Researcher: The binder covers a helix and a neighbouring loop on dTTP/UTP pyrophosphatase from Gammaproteobacteria, a surface that mixes acidic and hydrophobic side chains.

The target is: MQPIILASASPRRAELLRQLGLSFTTMALDIDETPGQGEAPADYVTRLAREKAVAGYELAGEAEALVLGSDTSVVLDDRILGKPHSREAAVAMLQDLSGRRHQVMTGVALAGAGICRVRLSVTEVSFRVLAPGEIQAYCDTGEPMDKAGGYGIQGKGGAFVRQIQGSYSAVVGLPLDITAELLADAGVPVWKYWIS

The starting minibinder, of 86 residues, is: MEEIRKELREVAKKSKKLSEEEFKKQIKAIALKYGYQVVYEDEGGEGEEVEEDEDAEQLYMVIYIFYLLRKKREKKKFRVRRLRRQ

In silico complex, binder last:
């Protein structure tokens, strides 16, 4: 099996990729994530996924490696909700999301020798109406501060989610369906490594 | 082209320790060593005419990718051209 590198420092993406039953290494990358002027959210996440995968491939210097890159954004009314910079920003984000549907967009890219393929997963997430006291208590936990959109579905923020349409693993950070397809198309059909 | 990539990769590995000017200087020196010129938008790259080739384009992409690791906007304000041989 070709060497597989996950170009991400995210523990959640590593855990998700491990769930596919693959051996891989990780590479922490810190690239410029500034959105382009007027760049649509879908274009932004796919571009960052591609740039992370290609940067990981170039840094590894291993011609036979396959490198996965990914990027996830929370999108409300076509604007990207980043990580809140303050408790007050986190409160405002949750107030905006309360009782509404938003999108979680995750780009996934696979880079290798002569290979660069990028896919997009879009998942709709519905929040129930949140009580003001509830929002305040959640923000006091600190959980919002390192999360796009100010919440984490795997944590206490999971209590806000009424419904999802799409990929749960994409909301967490790596759509396993698309990742398996990308790997299979590159000659690594993950299911062949499940059979012992 | 693999030798250029190797040298650029070594610069990229230490890029956070380099000032913007030091990084630019090392990138330009490595490219020149292998017959390429890196011309920044604000430098007015007058001189030898360039021709399009795949190696210059590949080198541009490698340098661009390594600039992403520095999180600087000027990393998108350059071009790469092959210097003419006699």
């Amino acid at each position: 099996m070709q060497p597989i590198i996950l170009a991400s420092a995210s523990p959640r993406r590593a855990e998700l990729l491990r769930q596919l039953g693959l051996s891989f290494t990780t590479m922490a990358l810190d690239i410029d994530e500034t959105p382009g002027q007027g760049e649509a959210p879908a274009d932004y996440v796919t571009r960052l996924a591609r740039e992370k995968a290609v940067a990981g491939y170039e840094l590894a210097g291993e011609a036979e490696a396959l490198v996965l890159g990914s990027d996830t954004s929370v999108v409300l009314d076509d604007r990207i909700l980043g990580k809140p910079h303050s408790r007050e920003a986190a409160v405002a984000m949750l107030q905006d999301l309360s009782g509404r549907r938003h999108q979680v967009m995750t780009g996934v890219a696979l880079a290798g020798a002569g290979i660069c393929r990028v896919r997009l997963s879009v998942t709709e997430v519905s929040f129930r109406v949140l009580a003001p006291g509830e929002i305040q208590a959640y923000c006091d936990t600190g959980e919002p501060m390192d999360k796009a959109g100010g919440y984490g579905i795997q944590g206490k923020g999971g209590a806000f989610v009424r419904q999802i349409q799409g990929s749960y693993s994409a909301v967490v950070g790596l759509p396993l369906d698309i990742t398996a397809e990308l790997l299979a198309d590159a000659g690594v059909p993950v299911w062949k490594y499940w059979i012992s | 082209m693999e030798e250029i990539r190797k040298e650029l990769r070594e610069v990229a590995k230490k890029s956070k320790k380099l000032s913007e000017e030091e990084f630019k200087k090392q990138i330009k020196a490595i490219a020149l060593k292998y017959g390429y010129q890196v011309v920044y938008e604000d430098e007015g790259g007058e001189g030898e005419e360039v021709e399009e080739d795949e190696d210059a384009e590949q080198l541009y992409m490698v340098i661009y990718i390594f600039y992403l690791l520095r999180k600087k906007r000027e990393k998108k304000k350059f071009r790469v051209r092959r210097l003419r041989r006699q």

How do they meet?

Modeller: All structures and binding effects here are predictions, with no binder made or measured. The binder's third helix lies against target Glu51, Val54, Ala55, Glu58 and Leu59. Arginines from its first helix reach Glu58, and its lysines pair with Asp30 and Asp32 in the target loop.

Researcher: In the third helix, what about methionine 61 to tyrosine with phenylalanine 66 to tyrosine? Met61 has no lasting contact, while Phe66 rests on target Glu58 and Leu59.

Modeller: This variant scores above the start and becomes the working design. Tyr61 reaches target Val54, Tyr66 keeps the old contacts, and binder Val62, Tyr64 and Ile65 gain packing. The helix probably sits more snugly, though neither edit can be credited alone.

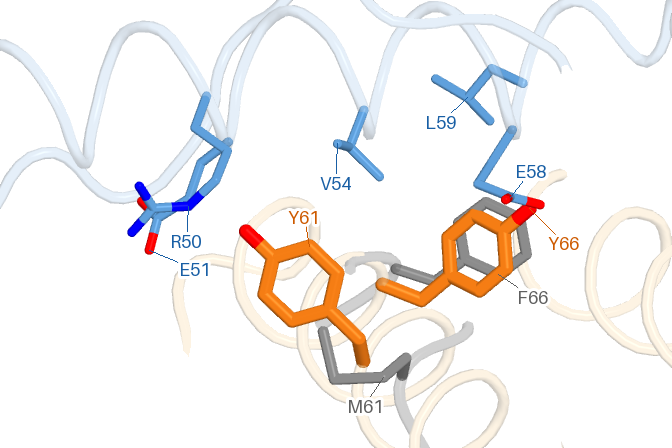
Methionine 61 and phenylalanine 66 to tyrosine near target Val54, Glu58 and Leu59, with old side chains gray, new ones orange and target residues blue. Here and below, any dashes link polar atoms that lie close in one sampled model; only those that persist from model to model count as bonds in the text.

Researcher: And arginine 5 to histidine with tyrosine 61 to glutamine? Arg5 forms a salt bridge with target Glu58, and Tyr61 touches Val54.

Modeller: The pair is predicted to weaken binding greatly, leaving no reliable pose. Losing either the charge pair or the ring could be responsible.

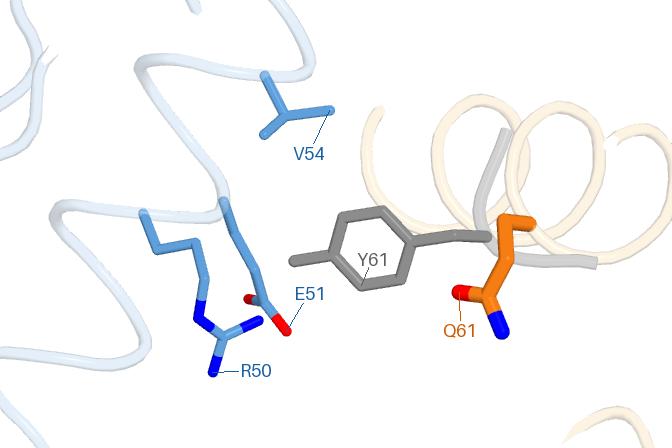
Tyrosine 61 to glutamine beside target Arg50, Glu51 and Val54.

Researcher: What if only that partner of target Glu58 changes, arginine 5 to glutamate?

Modeller: It scores far below the working design and cannot be placed confidently. Two negative charges likely repel where the salt bridge was.

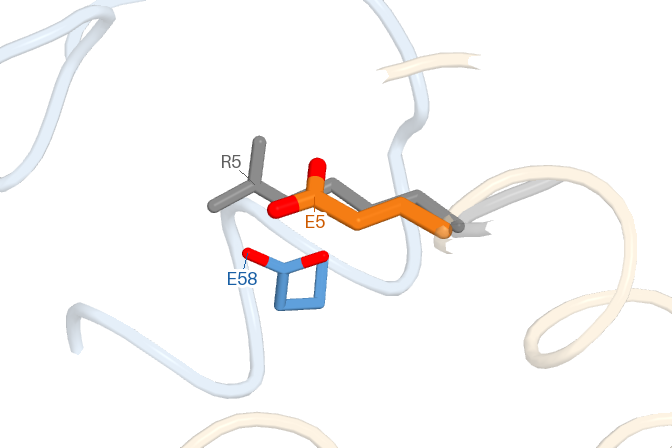
Arginine 5 to glutamate beside target Glu58.

Researcher: Take valine 62 to asparagine with lysine 71 to histidine. Val62 touches target Glu58, while Lys71, in the loop after the third helix, pairs with target Asp30 and touches Ile31.

Modeller: The modelled interaction gets much weaker. Asn62 only grazes Glu58, His71 trades the salt bridge for hydrogen bonds, and binder Tyr64 and Tyr66 lose some packing. Reduced hydrophobic contact and lost charge may both matter.

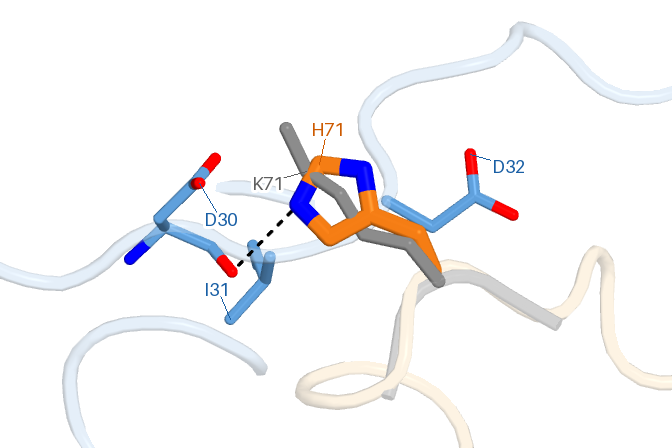
Lysine 71 to histidine beside target Asp30, Ile31 and Asp32.

Researcher: How about arginine 9 to tryptophan, tyrosine 64 to methionine and lysine 72 to glutamine? Arg9 hydrogen-bonds to the target's Glu58 backbone and touches its Leu59 and Gly61. Tyr64 hydrogen-bonds to target Glu51, and Lys72 brushes Asp32.

Modeller: This is expected to be a far weaker binder. No dependable pose emerges, possibly because two hydrogen-bonding side chains go at once.

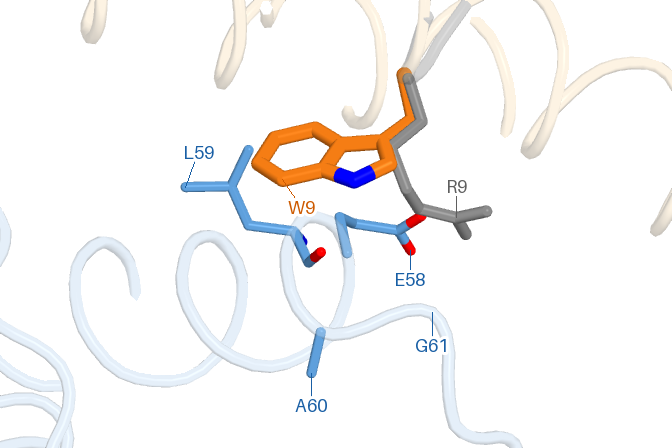
Arginine 9 to tryptophan, overlaid on the earlier pose, near target Glu58, Leu59 and Gly61.

Researcher: Suppose arginine 9 to methionine and tyrosine 64 to methionine accompany leucine 69 to phenylalanine. Leu69 lies against target Ile31 and Leu59.

Modeller: That variant heavily underperforms in silico, with its placement uncertain. Methionine cannot supply those same hydrogen bonds, and phenylalanine may crowd the leucine's site, but the effects cannot be separated.

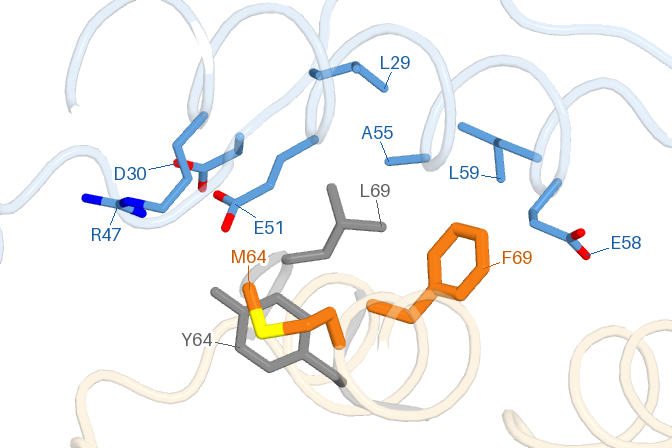
Leucine 69 to phenylalanine and tyrosine 64 to methionine, with target Asp30, Glu51 and Leu59.

Researcher: What of glutamate 10 to lysine, leucine 68 to tyrosine and lysine 75 to tryptophan? Glu10 has no steady partner. Leu68 touches target Glu51 and bonds backbone to backbone with Asp32, which Lys75 grazes.

Modeller: Predicted binding weakens sharply, and no trustworthy pose remains. The large rings may fit poorly against the target loop.

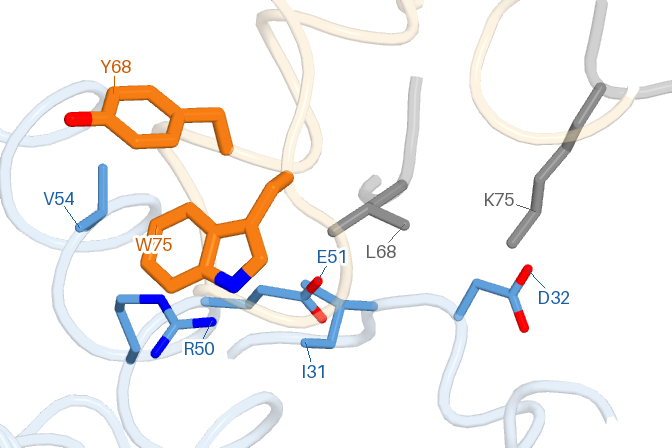
Leucine 68 to tyrosine and lysine 75 to tryptophan, overlaid on the earlier pose, near target Ile31, Asp32 and Glu51.

Researcher: And lysine 71 to arginine alone, at the contact with target Asp30 and Ile31?

Modeller: It scores below the working design. Arginine keeps the salt bridge but loses Ile31, suggesting that lysine's slender chain matters along with its charge.

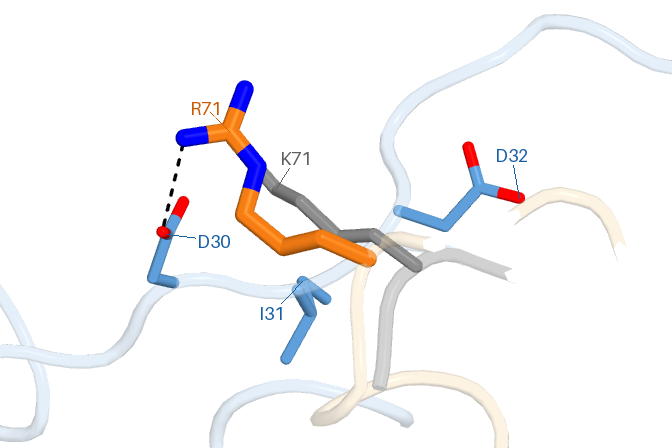
Lysine 71 to arginine beside target Asp30, Ile31 and Asp32.

Researcher: Further along that loop, Lys75 only skims target Asp32. What does lysine 75 to asparagine do?

Modeller: The modelled interaction is about the same, and the edit is not kept. Asn75 has no steady contact, so that light touch probably contributes little.

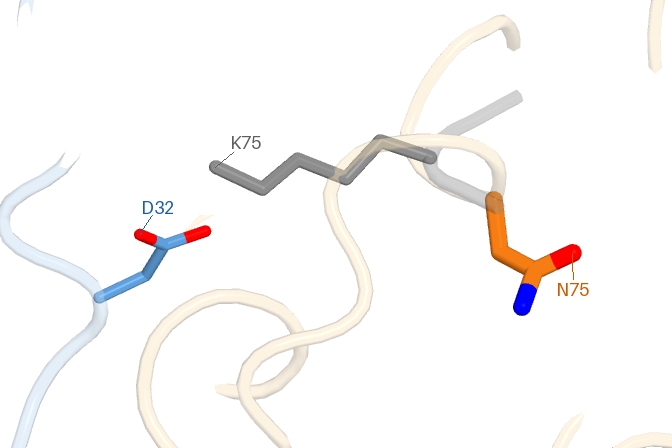
Lysine 75 to asparagine near target Asp32.

Researcher: How does valine 62 to isoleucine fare, where the third helix meets target Glu58?

Modeller: It is predicted to strengthen binding and joins the working design. Ile62 touches the same residue, and its extra carbon plausibly covers more of the glutamate's nonpolar stem.

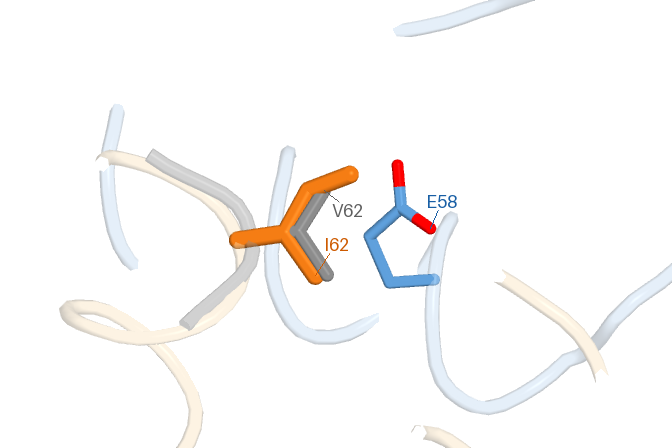
Valine 62 to isoleucine beside target Glu58.

Researcher: And tyrosine 36 to phenylalanine, at a first-strand position with no regular target contact?

Modeller: It scores about level and is not carried forward. Phe36 also stays off the interface, which likely makes the hydroxyl dispensable.

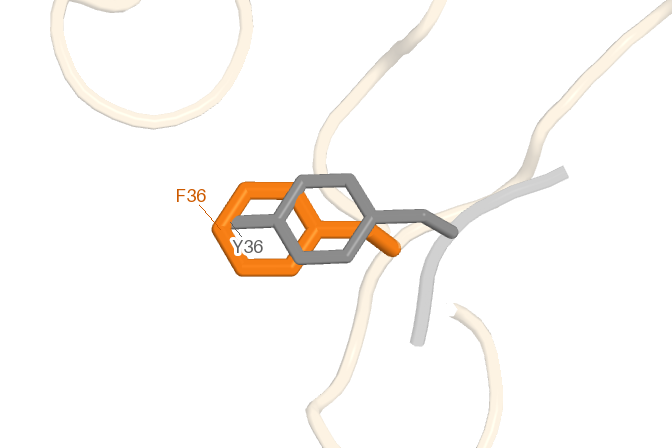
Tyrosine 36 to phenylalanine, with no target residue close enough to draw.

Researcher: Consider isoleucine 62 to leucine, leucine 68 to proline and lysine 72 to aspartate. On the target, Ile62 meets Glu58, Leu68 meets Glu51 and the Asp32 backbone, and Lys72 brushes Asp32.

Modeller: A much weaker binder is expected, with no settled pose. Proline lacks an amide hydrogen and could disturb the helix and its backbone bond, while aspartate could repel Asp32.

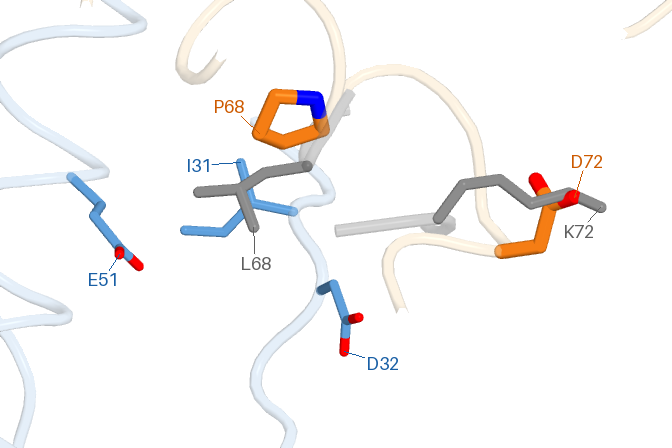
Leucine 68 to proline and lysine 72 to aspartate, overlaid on the earlier pose, near target Ile31, Asp32 and Glu51.

Researcher: What about isoleucine 65 to methionine with glutamate 74 to tyrosine? Ile65 nestles against target Glu51, Val54 and Ala55, while loop residue Glu74 has no stable contact.

Modeller: The variant scores far below the working design. Met65 keeps those neighbours and Tyr74 finds none. Binder Tyr66 gains a hydrogen bond to the target's Glu58 backbone, but Tyr64 and Leu69 lose packing, so methionine may seat the helix differently.

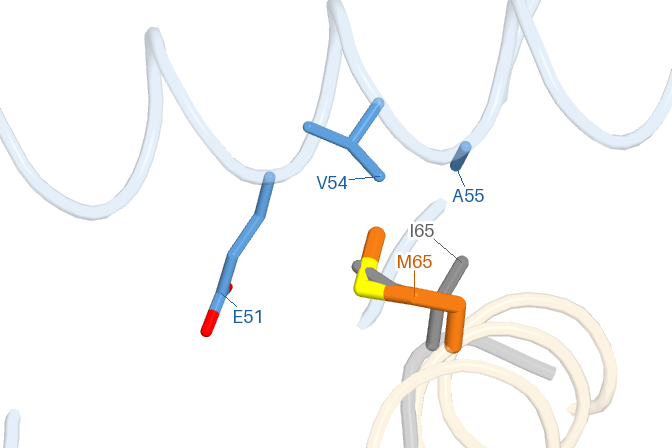
Isoleucine 65 to methionine among target Glu51, Val54 and Ala55.

Researcher: And isoleucine 65 to histidine by itself, against those same residues?

Modeller: Modelled binding gets far weaker. His65 retains the neighbours and Tyr66 gains the same bond, but binder Leu69 loses target Ile31 and Lys71 loses Asp30. Together these variants suggest that isoleucine's branched shape positions the surrounding interface.

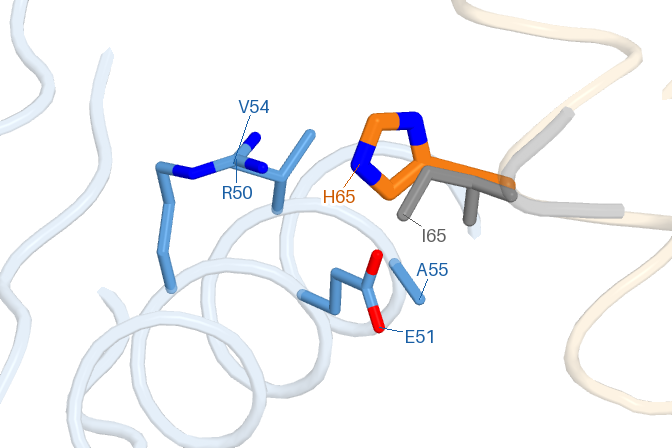
Isoleucine 65 to histidine among target Glu51, Val54 and Ala55.

Researcher: Take tyrosine 64 to histidine, isoleucine 65 to lysine and leucine 69 to serine. Between them, the old residues cover target Ile31, Glu51, Val54, Ala55 and Leu59.

Modeller: In silico it underperforms severely and yields no convincing pose. Making this face polar probably dismantles the hydrophobic centre of the interface.

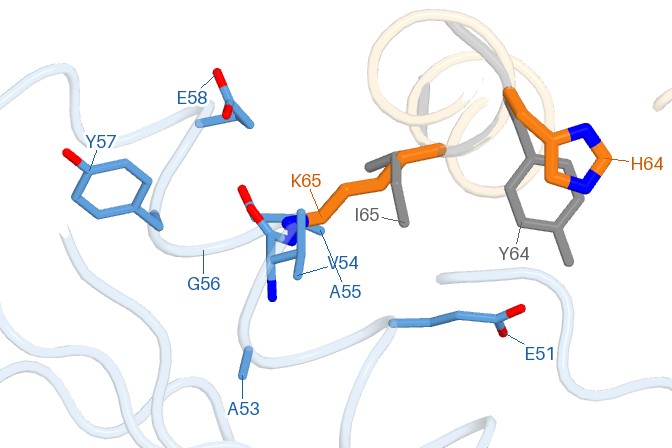
Tyrosine 64 to histidine and isoleucine 65 to lysine, overlaid on the earlier pose, near target Glu51, Val54 and Ala55.

Researcher: What does glutamate 52 to serine do, at a binder loop position without steady target contact?

Modeller: Predicted binding is essentially unchanged, so the working design keeps Glu52. Serine finds no partner either, which probably explains it.

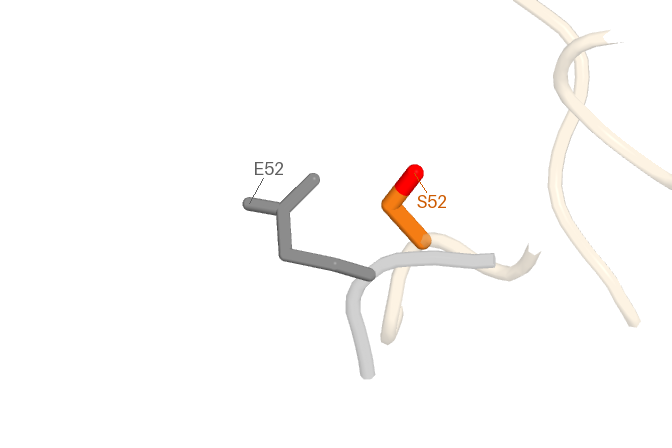
Glutamate 52 to serine, with no target residue near enough to show.

Researcher: How about glutamine 26 to glutamate, glutamine 37 to glutamate and leucine 68 to alanine? The glutamines, in the second helix and first strand, lie off the interface. Leu68 touches target Glu51 and bonds to the Asp32 backbone.

Modeller: This outperforms the working design in silico, and all three edits are kept. Ala68 holds the backbone bond and touches target Ile31. Binder Arg73 gains a salt bridge with target Asp32 and a hydrogen bond to the Thr34 backbone, though Ile65 and Tyr66 shed some packing. Alanine may let the loops approach, but the glutamates could contribute without touching the target.

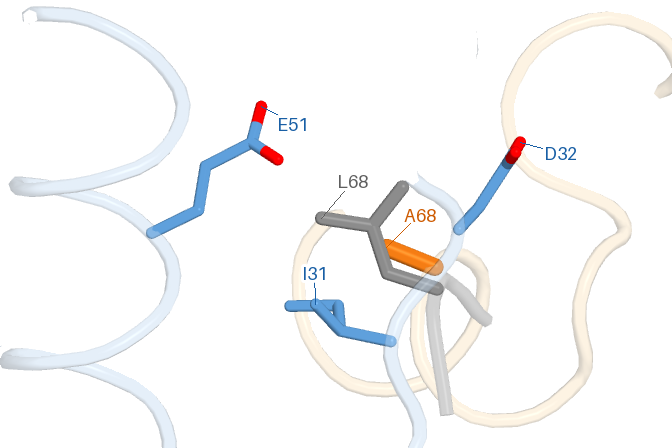
Leucine 68 to alanine beside target Ile31, Asp32 and Glu51.

Researcher: And glutamate 26 to glutamine, tyrosine 61 to phenylalanine and alanine 68 to leucine? Glu26 has no partner, Tyr61 now rests on target Arg50 and Val54, and Ala68 meets target Ile31 and Asp32.

Modeller: The modelled interaction becomes much weaker. Gln26 stays clear, Phe61 keeps the ring's contacts and Leu68 returns to target Glu51, while binder Arg73 loses both new bonds. That supports a small residue at 68, although the missing hydroxyl or altered charge may also count.

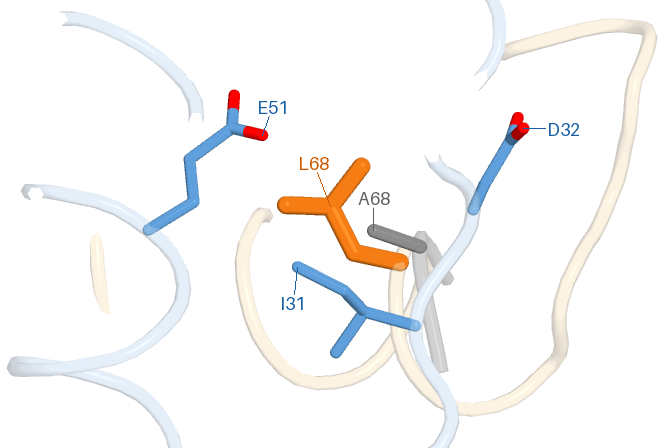
Alanine 68 to leucine beside target Ile31, Asp32 and Glu51.

Researcher: Which design comes out best overall?

Modeller: The one carrying Glu26, Glu37, Tyr61, Ile62, Tyr66 and Ala68. It has a confidently predicted interface and is expected to be a far stronger binder than the start.

Its sequence is: MEEIRKELREVAKKSKKLSEEEFKKEIKAIALKYGYEVVYEDEGGEGEEVEEDEDAEQLYYIIYIYYALRKKREKKKFRVRRLRRQ

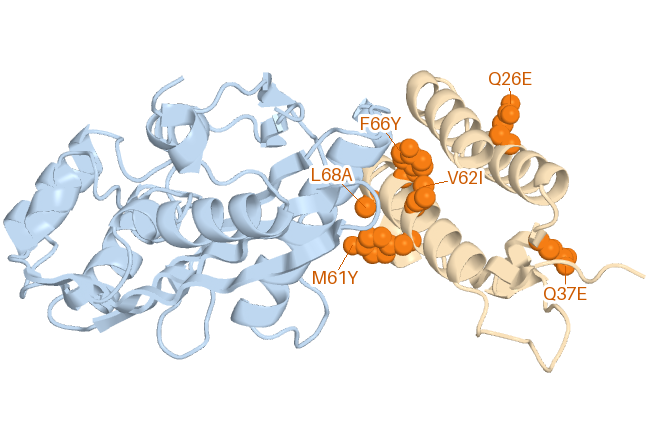
The final complex, with the target pale blue, the binder pale orange and side chains that differ from the start as orange spheres.

Researcher: What does this target want from a binder?

Modeller: The predictions favor a hydrophobic helix face, with binder Ile62 on target Glu58, Ile65 on Glu51 and Ala55, and Leu69 spanning Ile31 and Leu59. Binder tyrosines flank it: Tyr61 on target Arg50 and Val54, Tyr64 bonded to Glu51, and Tyr66 on Leu59. They also favor positive partners for the target's acids, namely Arg5 for Glu58, Lys71 for Asp30 and Arg73 for Asp32, plus bonds to the target backbone from Arg9 and a small residue at 68.

Single edits argue against an acid at binder position 5, histidine at 65 and arginine at 71. Combined edits suggest, less certainly, avoiding bulk or proline at 68, polar replacements at 62 and 69, and removal of Arg9 and Tyr64.